Scientist: The target is a DUF3168 domain-containing protein from a marine sediment metagenome, with this sequence: MNPPQKDIAEILVDQGSLSLIIGTNLFHTRMPDSPVDLVCIFDNPGAAPLLSYDKATSDYYFSSVSVQVRNTSYASAYSQLFAIFEFLHGESGIVEAGTLYMLIKALDDPRLLHYDENDNPVLLVNFEVQRRDN

The starting nanobody is: QVQLQESGGGLVQAGGSLRLSCAASGSILSKMIIDWDRQAPGKQRELVATITSKGKTIYADSVKGRFTISRDNAKNTVYLQMNSLKPEDTAVYYCNAFDFSGGTPPIQYWGQGTQVTVSS

The predicted pose of the binder on its target:
Amino acid sequence: MNPPQKDIAEILVDQGSLSLIIGTNLFHTRMPDSPVDLVCIFDNPGAAPLLSYDKATSDYYFSSVSVQVRNTSYASAYSQLFAIFEFLHGESGIVEAGTLYMLIKALDDPRLLHYDENDNPVLLVNFEVQRRDN
Amino acid sequence: QVQLQESGGGLVQAGGSLRLSCAASGSILSKMIIDWDRQAPGKQRELVATITSKGKTIYADSVKGRFTISRDNAKNTVYLQMNSLKPEDTAVYYCNAFDFSGGTPPIQYWGQGTQVTVSS
């Protein structure tokens, strides 16, 4: 089972309308200094796994990720983050790298996190992801 | 109240085929994630196949290439087509569904199971 921020990044790559490419404008786990315009996915603290009571072969995991967008323009960052939010929020039944993402649910609205040291806005949305190894 | 009913089990010779059905009443399966599980005597229940609300399918390695999960939304029914059956496929087969309409955790529903016996 991969870290959830890695799988969410791959899920975003698979959605061609978002035009995201890992290593070019999409990153996970650590935000690089460049490019300025990017999307980065981070892990957040998650809940304890839910065990199956029927001797099932898989546990259910409640993980959380932060999707962050940095841009030179607040409006461009917001537009990109809102497109990602619209794609992910309420998604169910996505399979990535052998993991079933049963539900992806936004925990908050797209909002400003801060401006970085170069005065570039960074916006975020947090998501809960429910997942199972298959 | 959601109820799942499996059917189509039986006795078949090795190399034969069966099609299992899981029909639902009281809810819409097309909006759910549906598993087929199986349990042989004295063994733990194992996941066999999954069909997601988006139509994605996942198979256990032991059945990949031989079994096919599908859904008929008009009949509110999920199928498991089992080809090239082996004695090791002998088990009680269960369908179960995950309902996310109430958010998290999902509500999980089980059928009563259908016996599949594969003779050598």
């Amino acid at each position: 089972m991969n870290p959830p921020q890695k799988d969410i990044a791959e899920i975003l790559v698979d959605q061609g309308s978002l035009s995201l490419i890992i290593g070019t404008n999409l990153f996970h786990t650590r935000m690089p200094d460049s490019p300025v315009d990017l999307v980065c996915i981070f892990d957040n603290p998650g809940a304890a796994p839910l065990l199956s009571y029927d001797k099932a072969t898989s546990d259910y995991y409640f993980s959380s990720v932060s999707v962050q967008v940095r841009n030179t323009s607040y409006a461009s960052a917001y537009s990109q983050l809102f497109a990602i939010f619209e794609f992910l929020h309420g998604e169910s039944g996505i399979v990535e790298a052998g993991t079933l993402y049963m539900l992806i649910k936004a925990l908050d609205d797209p909002r400003l996190l801060h401006y970085d040291e170069n005065d570039n806005p960074v916006l975020l949305v947090n998501f809960e992801v429910q997942r199972r190894d298959n | 109240q959601v109820q799942l009913q499996e059917s189509g089990g039986g006795l078949v010779q090795a190399g034969g085929s069966l099609r299992l059905s899981c029909a639902a009443s009281g809810s819409i399966l097309s909006k759910m994630i549906i598993d087929w599980d199986r349990q042989a005597p004295g063994k733990q229940r194992e996941l066999v196949a999954t069909i997601t609300s988006k139509g994605k399918t996942i198979y256990a390695d032991s059945v990949k290439g031989r079994f096919t999960i599908s859904r008929d939304n008009a009949k509110n029914t999920v199928y498991l087509q089992m080809n090239s059956l082996k004695p090791e496929d002998t088990a009680v087969y269960y369908c179960n569904a995950f309902d996310f309409s109430g958010g998290t955790p999902p509500i999980q529903y089980w059928g009563q199971g259908t016996q599949v016996t594969v003779s050598s």

Colleague: Every structure and every change in binding here is a prediction, with no measurement behind it.

Scientist: Numbering each chain sequentially, binder D35 forms a salt bridge with target R132, and binder T50 hydrogen-bonds to the same arginine. Could D35H with T50A cost the binder some of its grip?

Colleague: Yes, the predicted grip loosens, and the variant has no reliable placement on the target. Removing both the negative charge and the hydroxyl probably leaves R132 poorly partnered.

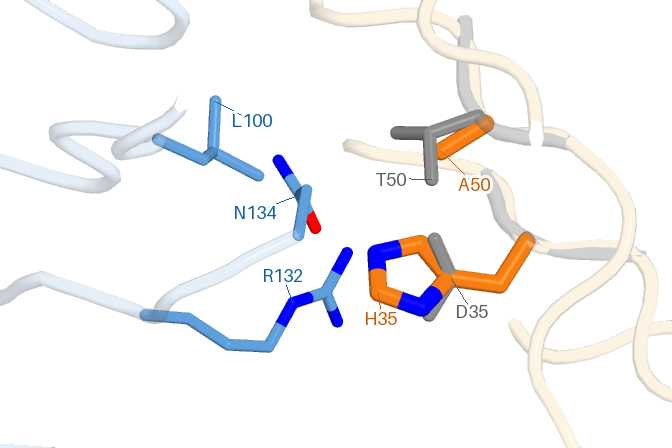
D35H and T50A overlaid on the reference pose near target L100, R132 and N134, with old side chains gray, new ones orange and target residues blue. In every panel, a dashed line is a polar contact in that particular model; only those that persist from model to model count as bonds in the text.

Scientist: Binder I58, in CDR2, rests against target V95 and N134, while P106, in CDR3, grazes target Q130. Do I58E and P106Y together hurt or help?

Colleague: They hurt predicted binding badly, leaving the pose uncertain. A charge beside the nonpolar V95 could be costly, but so could exchanging a rigid proline for a bulky ring.

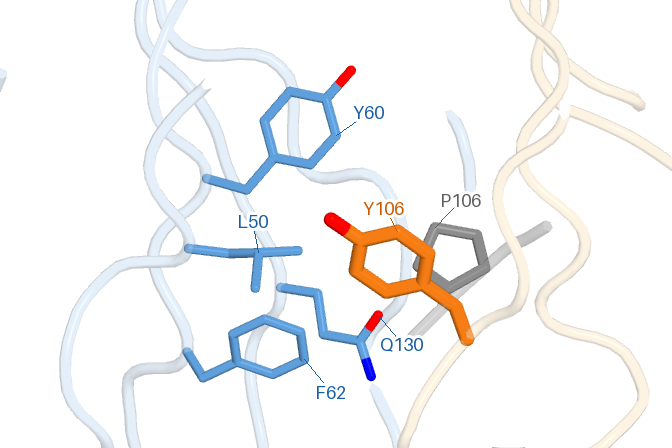
P106Y near target L50, Y60, F62 and Q130.

Scientist: Next come I33T and I58D. Binder I33, in CDR1, contacts target L100 and M102, and I58 still meets V95 and N134. Beneficial, detrimental or neutral?

Colleague: Strongly detrimental in the prediction, with no dependable pose. Both mutations put polar groups against a largely hydrophobic surface, which may explain it.

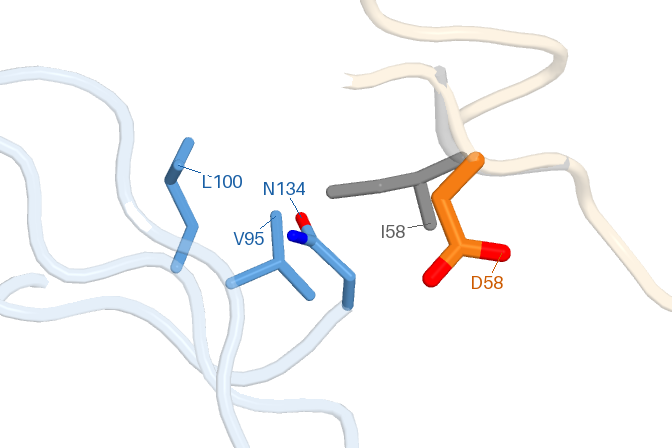
I58D overlaid on the reference pose near target V95, L100 and N134.

Scientist: Binder F100, in CDR3, lies against target M102 and L103. Which direction does binding move with F100L?

Colleague: Predicted binding stays about flat, so the reference stands. The leucine keeps M102 but loses L103, and binder S53 loses its hydrogen bond to target S92. New contacts from binder T104, P105 and P106 to target E128, L50 and F62, respectively, may compensate.

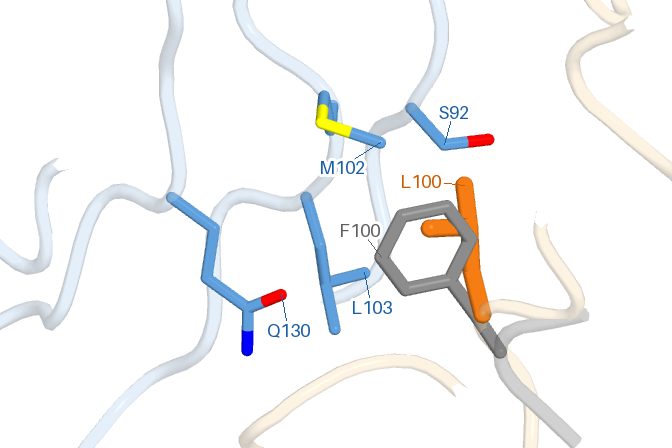
F100L near target S92, M102, L103 and Q130.

Scientist: Binder F98 touches target Y60 and M102, close to F100's spot on M102 and L103. Would F98L with F100I make the binder better?

Colleague: Probably not; it looks worse in the prediction, and its position on the target is unclear. Shrinking both rings at once may leave M102 too thinly covered.

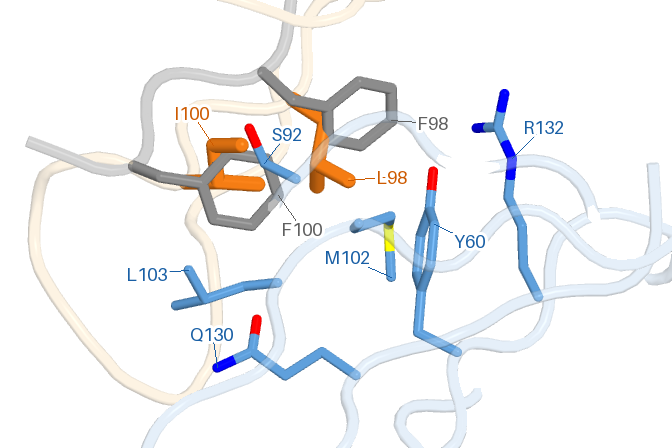
F98L and F100I near target Y60, M102, L103 and R132.

Scientist: Could F98V alone, replacing that ring against target Y60 and M102, weaken the hold?

Colleague: Yes, the modelled hold weakens, and no trustworthy pose emerges. Valine is hydrophobic, but perhaps too short to fill the space.

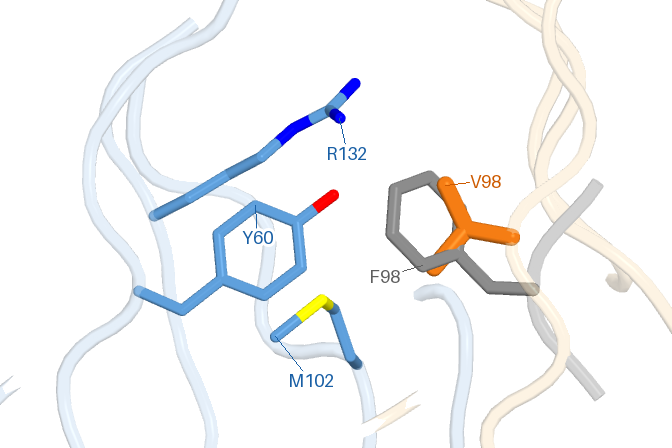
F98V near target Y60, M102 and R132.

Scientist: Binder T104 contacts target F62 and Q130 and hydrogen-bonds to E128. Does T104Y hurt or help when paired with D35N, at the salt bridge to target R132?

Colleague: The pair is predicted to hurt a great deal, with the binding geometry unresolved. Asparagine keeps aspartate's shape without its charge, and tyrosine may crowd the threonine's site. Either could be responsible.

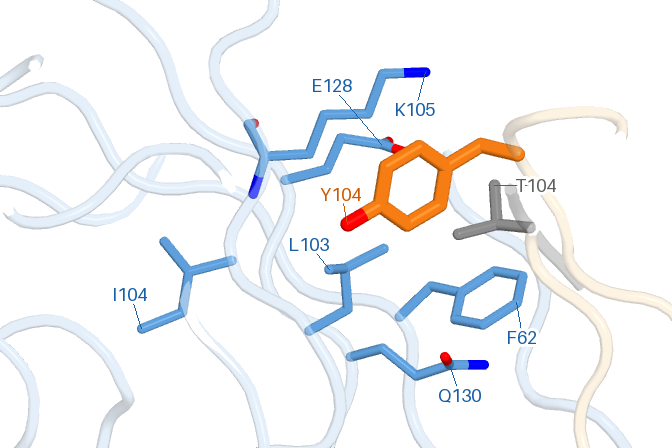
T104Y near target F62, K105, E128 and Q130.

Scientist: How would you label I58M with F100E? The old residues meet target V95 and N134, and target M102 and L103, respectively.

Colleague: Detrimental, by prediction, and the complex cannot be placed with confidence. I suspect the carboxylate, which would shed water to sit on a greasy patch, but methionine's effect isn't separated out.

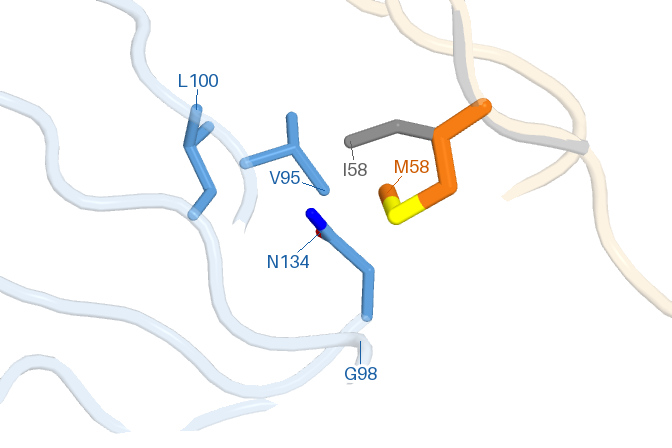
I58M overlaid on the reference pose near target V95, G98, L100 and N134.

Scientist: Binder K56, in CDR2, leans on target V95. Which way does binding go with K56Q?

Colleague: Sharply upward in the prediction, and this variant becomes the reference. Glutamine keeps the V95 contact and adds a hydrogen bond to its backbone, while binder I33 gains target G93. A neutral amide seems to suit this strand better than a charged amine, even though binder F98 loses target Y60 and binder T104 loses its bond to E128.

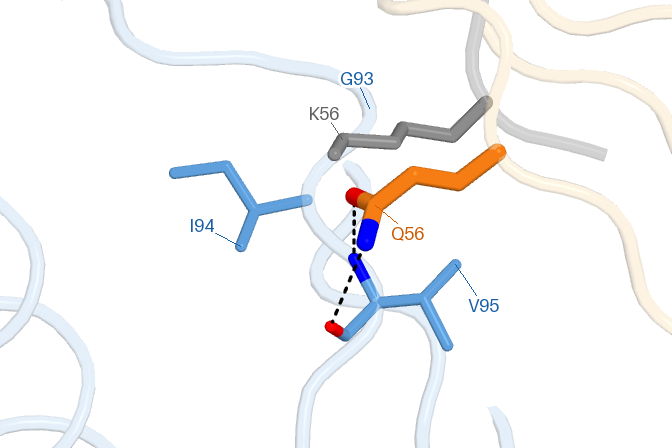
K56Q near target G93, I94 and V95.

Scientist: In this reference, binder D35 has salt bridges to target K55 and R132, and F98 touches target Y53 and M102. Would D35T with F98K be an improvement?

Colleague: Probably not; the prediction is far worse and offers no credible pose. The pair removes a negative charge and adds a positive one near two basic target residues, so repulsion is plausible, as is lost hydrophobic contact.

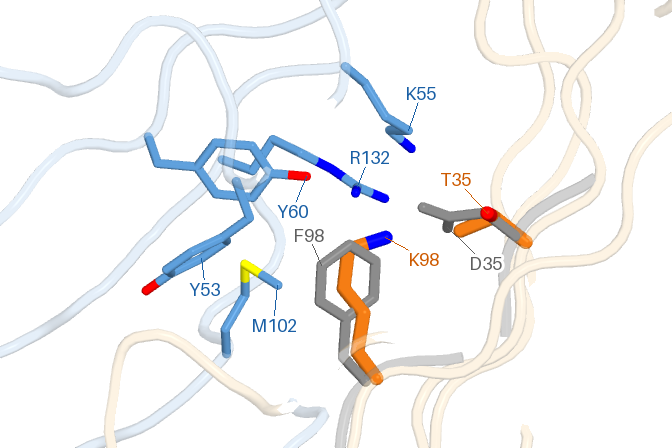
D35T and F98K overlaid on the reference pose near target Y53, K55, M102 and R132.

Scientist: Binder S53 hydrogen-bonds to the backbone of target S92, and P105 has no lasting contact. Could S53N with P105E loosen the grip?

Colleague: No, the predicted grip tightens, and both mutations enter the reference. N53 hydrogen-bonds to S92, binder K54 gains a bond to the S92 backbone, and F98 regains target Y60. E105 lies near target E128, a like charge that should be unhelpful. The richer bonding around S92 is the likelier explanation, though neither mutation appears alone.

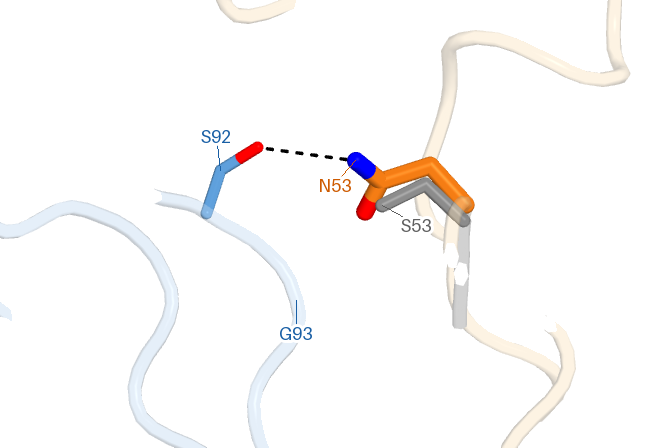
S53N near target S92 and G93.

Scientist: Now N53 has that bond to target S92, and F98 lies on target Y60 and M102. Do N53Q and F98L hurt or help?

Colleague: Neither, as predicted, so the reference stays. Q53 keeps the hydrogen bond and nestles against S92, while L98 only brushes Y60, M102 and R132. Binder K54 loses its S92 bond, but E105 is no longer near E128. Gains and losses may cancel, and the ring at 98 seems dispensable in this setting.

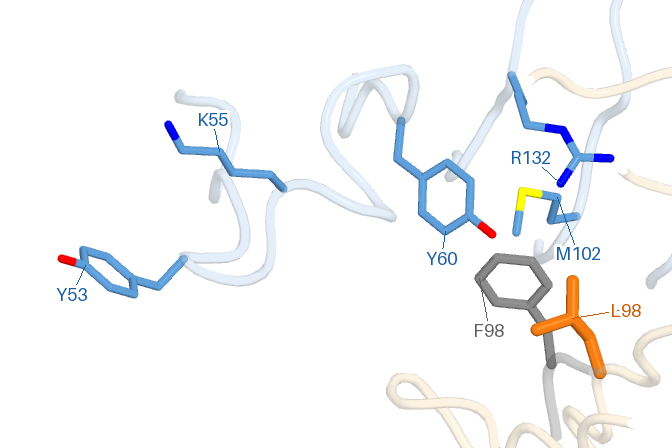
F98L near target Y53, K55, Y60, M102 and R132.

Scientist: Binder I58 sits on target V95 and N134, and P106 makes only glancing contact with target Y53 and Q130. What label fits I58L with P106R?

Colleague: Beneficial, in the prediction, and both are carried forward. L58 keeps V95 and N134 and adds target L100. R106 hydrogen-bonds to Y53 and lies against Y60, and E105 is clear of E128. Binder I33 and F98 give up L100 and Y60, respectively. Leucine's different branching and arginine's reach may each improve the fit, but the credit can't be divided.

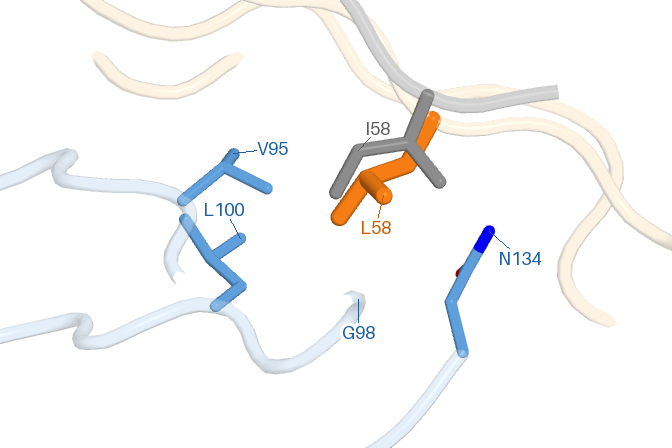
I58L near target V95, G98, L100 and N134.

Scientist: Binder Q56 touches target V95 and bonds to its backbone, while R106 engages target Y53 and Y60. Where does binding move with Q56D and R106M?

Colleague: Downward, the prediction says. D56 still touches V95 without the hydrogen bond, and M106 merely skims target M102 and Q130. Binder L58 loses L100, although F98 recovers Y60. The two missing hydrogen bonds are a likely cause: near neutral pH, neither new side chain can donate one.

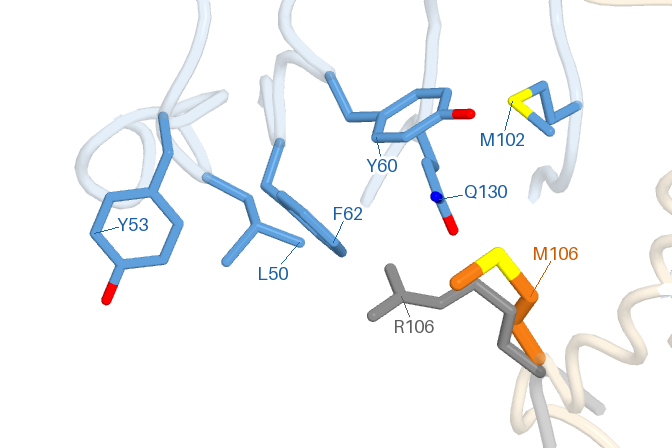
R106M near target Y53, Y60, M102 and Q130.

Scientist: Binder F98 contacts target M102, and S101 has no consistent partner. Would F98Y with S101D make a better binder?

Colleague: Probably not; predicted binding looks unchanged, and the reference is kept. Y98 holds M102 and D101 finds no regular partner, so the added polar groups apparently contribute little. Binder T104 gains a backbone hydrogen bond to target K105, without evident benefit.

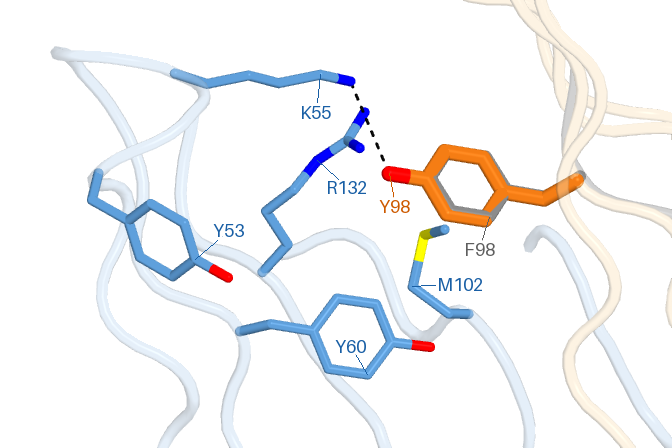
F98Y near target Y53, K55, Y60, M102 and R132.

Scientist: Binder N53 bonds to target S92, and F100 covers target S92, M102 and L103. Could N53G with F100L cost some grip?

Colleague: Yes, the predicted grip loosens greatly. G53 makes no stable contact, the leucine at 100 keeps S92 and M102 but loses L103, and binder T104 comes away from target K105. Since F100L alone is about neutral in the starting design, suspicion falls on glycine, which removes a hydrogen bond and may make CDR2 floppier. The background differs, though, so that is an inference.

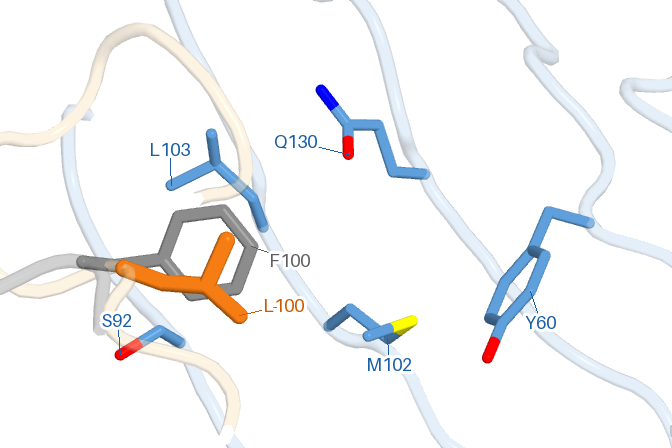
F100L near target Y60, S92, M102, L103 and Q130.

Scientist: Which design is best overall?

Colleague: The one carrying S53N, K56Q, I58L, P105E and P106R. It has a confidently modelled interface and is predicted to bind far better than the start. Its sequence is: QVQLQESGGGLVQAGGSLRLSCAASGSILSKMIIDWDRQAPGKQRELVATITNKGQTLYADSVKGRFTISRDNAKNTVYLQMNSLKPEDTAVYYCNAFDFSGGTERIQYWGQGTQVTVSS

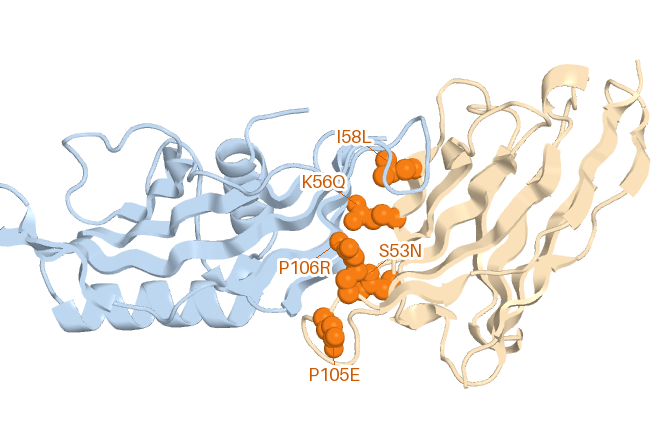
The final complex, with the target pale blue, the binder pale orange and side chains that differ from the start as orange spheres.

Scientist: So what does this target want from a binder?

Colleague: The predictions favor a CDR2 that hydrogen-bonds along the target strand from E91 to V95. Glutamine at binder 56 has the clearest support, as a single mutation. An amide at 53 serves target S92, while binder T52 bonds to G93 and K54 pairs with E91.

They also favor hydrophobic cover for target V95, L100, M102 and L103, from isoleucine at binder 33, leucine at 58 and sizeable side chains at 98 and 100. Leucine at 100, or leucine or tyrosine at 98, is tolerated in some settings. Binder D35 supplies a negative charge for target K55 and R132, supported by T50, and arginine at 106 reaches target Y53 and Y60. The framework joins in, with binder D37 pairing with target K55 and W110 against D54.

The predictions argue against valine at 98 and, less certainly because those mutations come in pairs, against removing D35's charge, putting charges at 58, 98 or 100, or giving up the hydrogen bonds at 53, 56 and 106.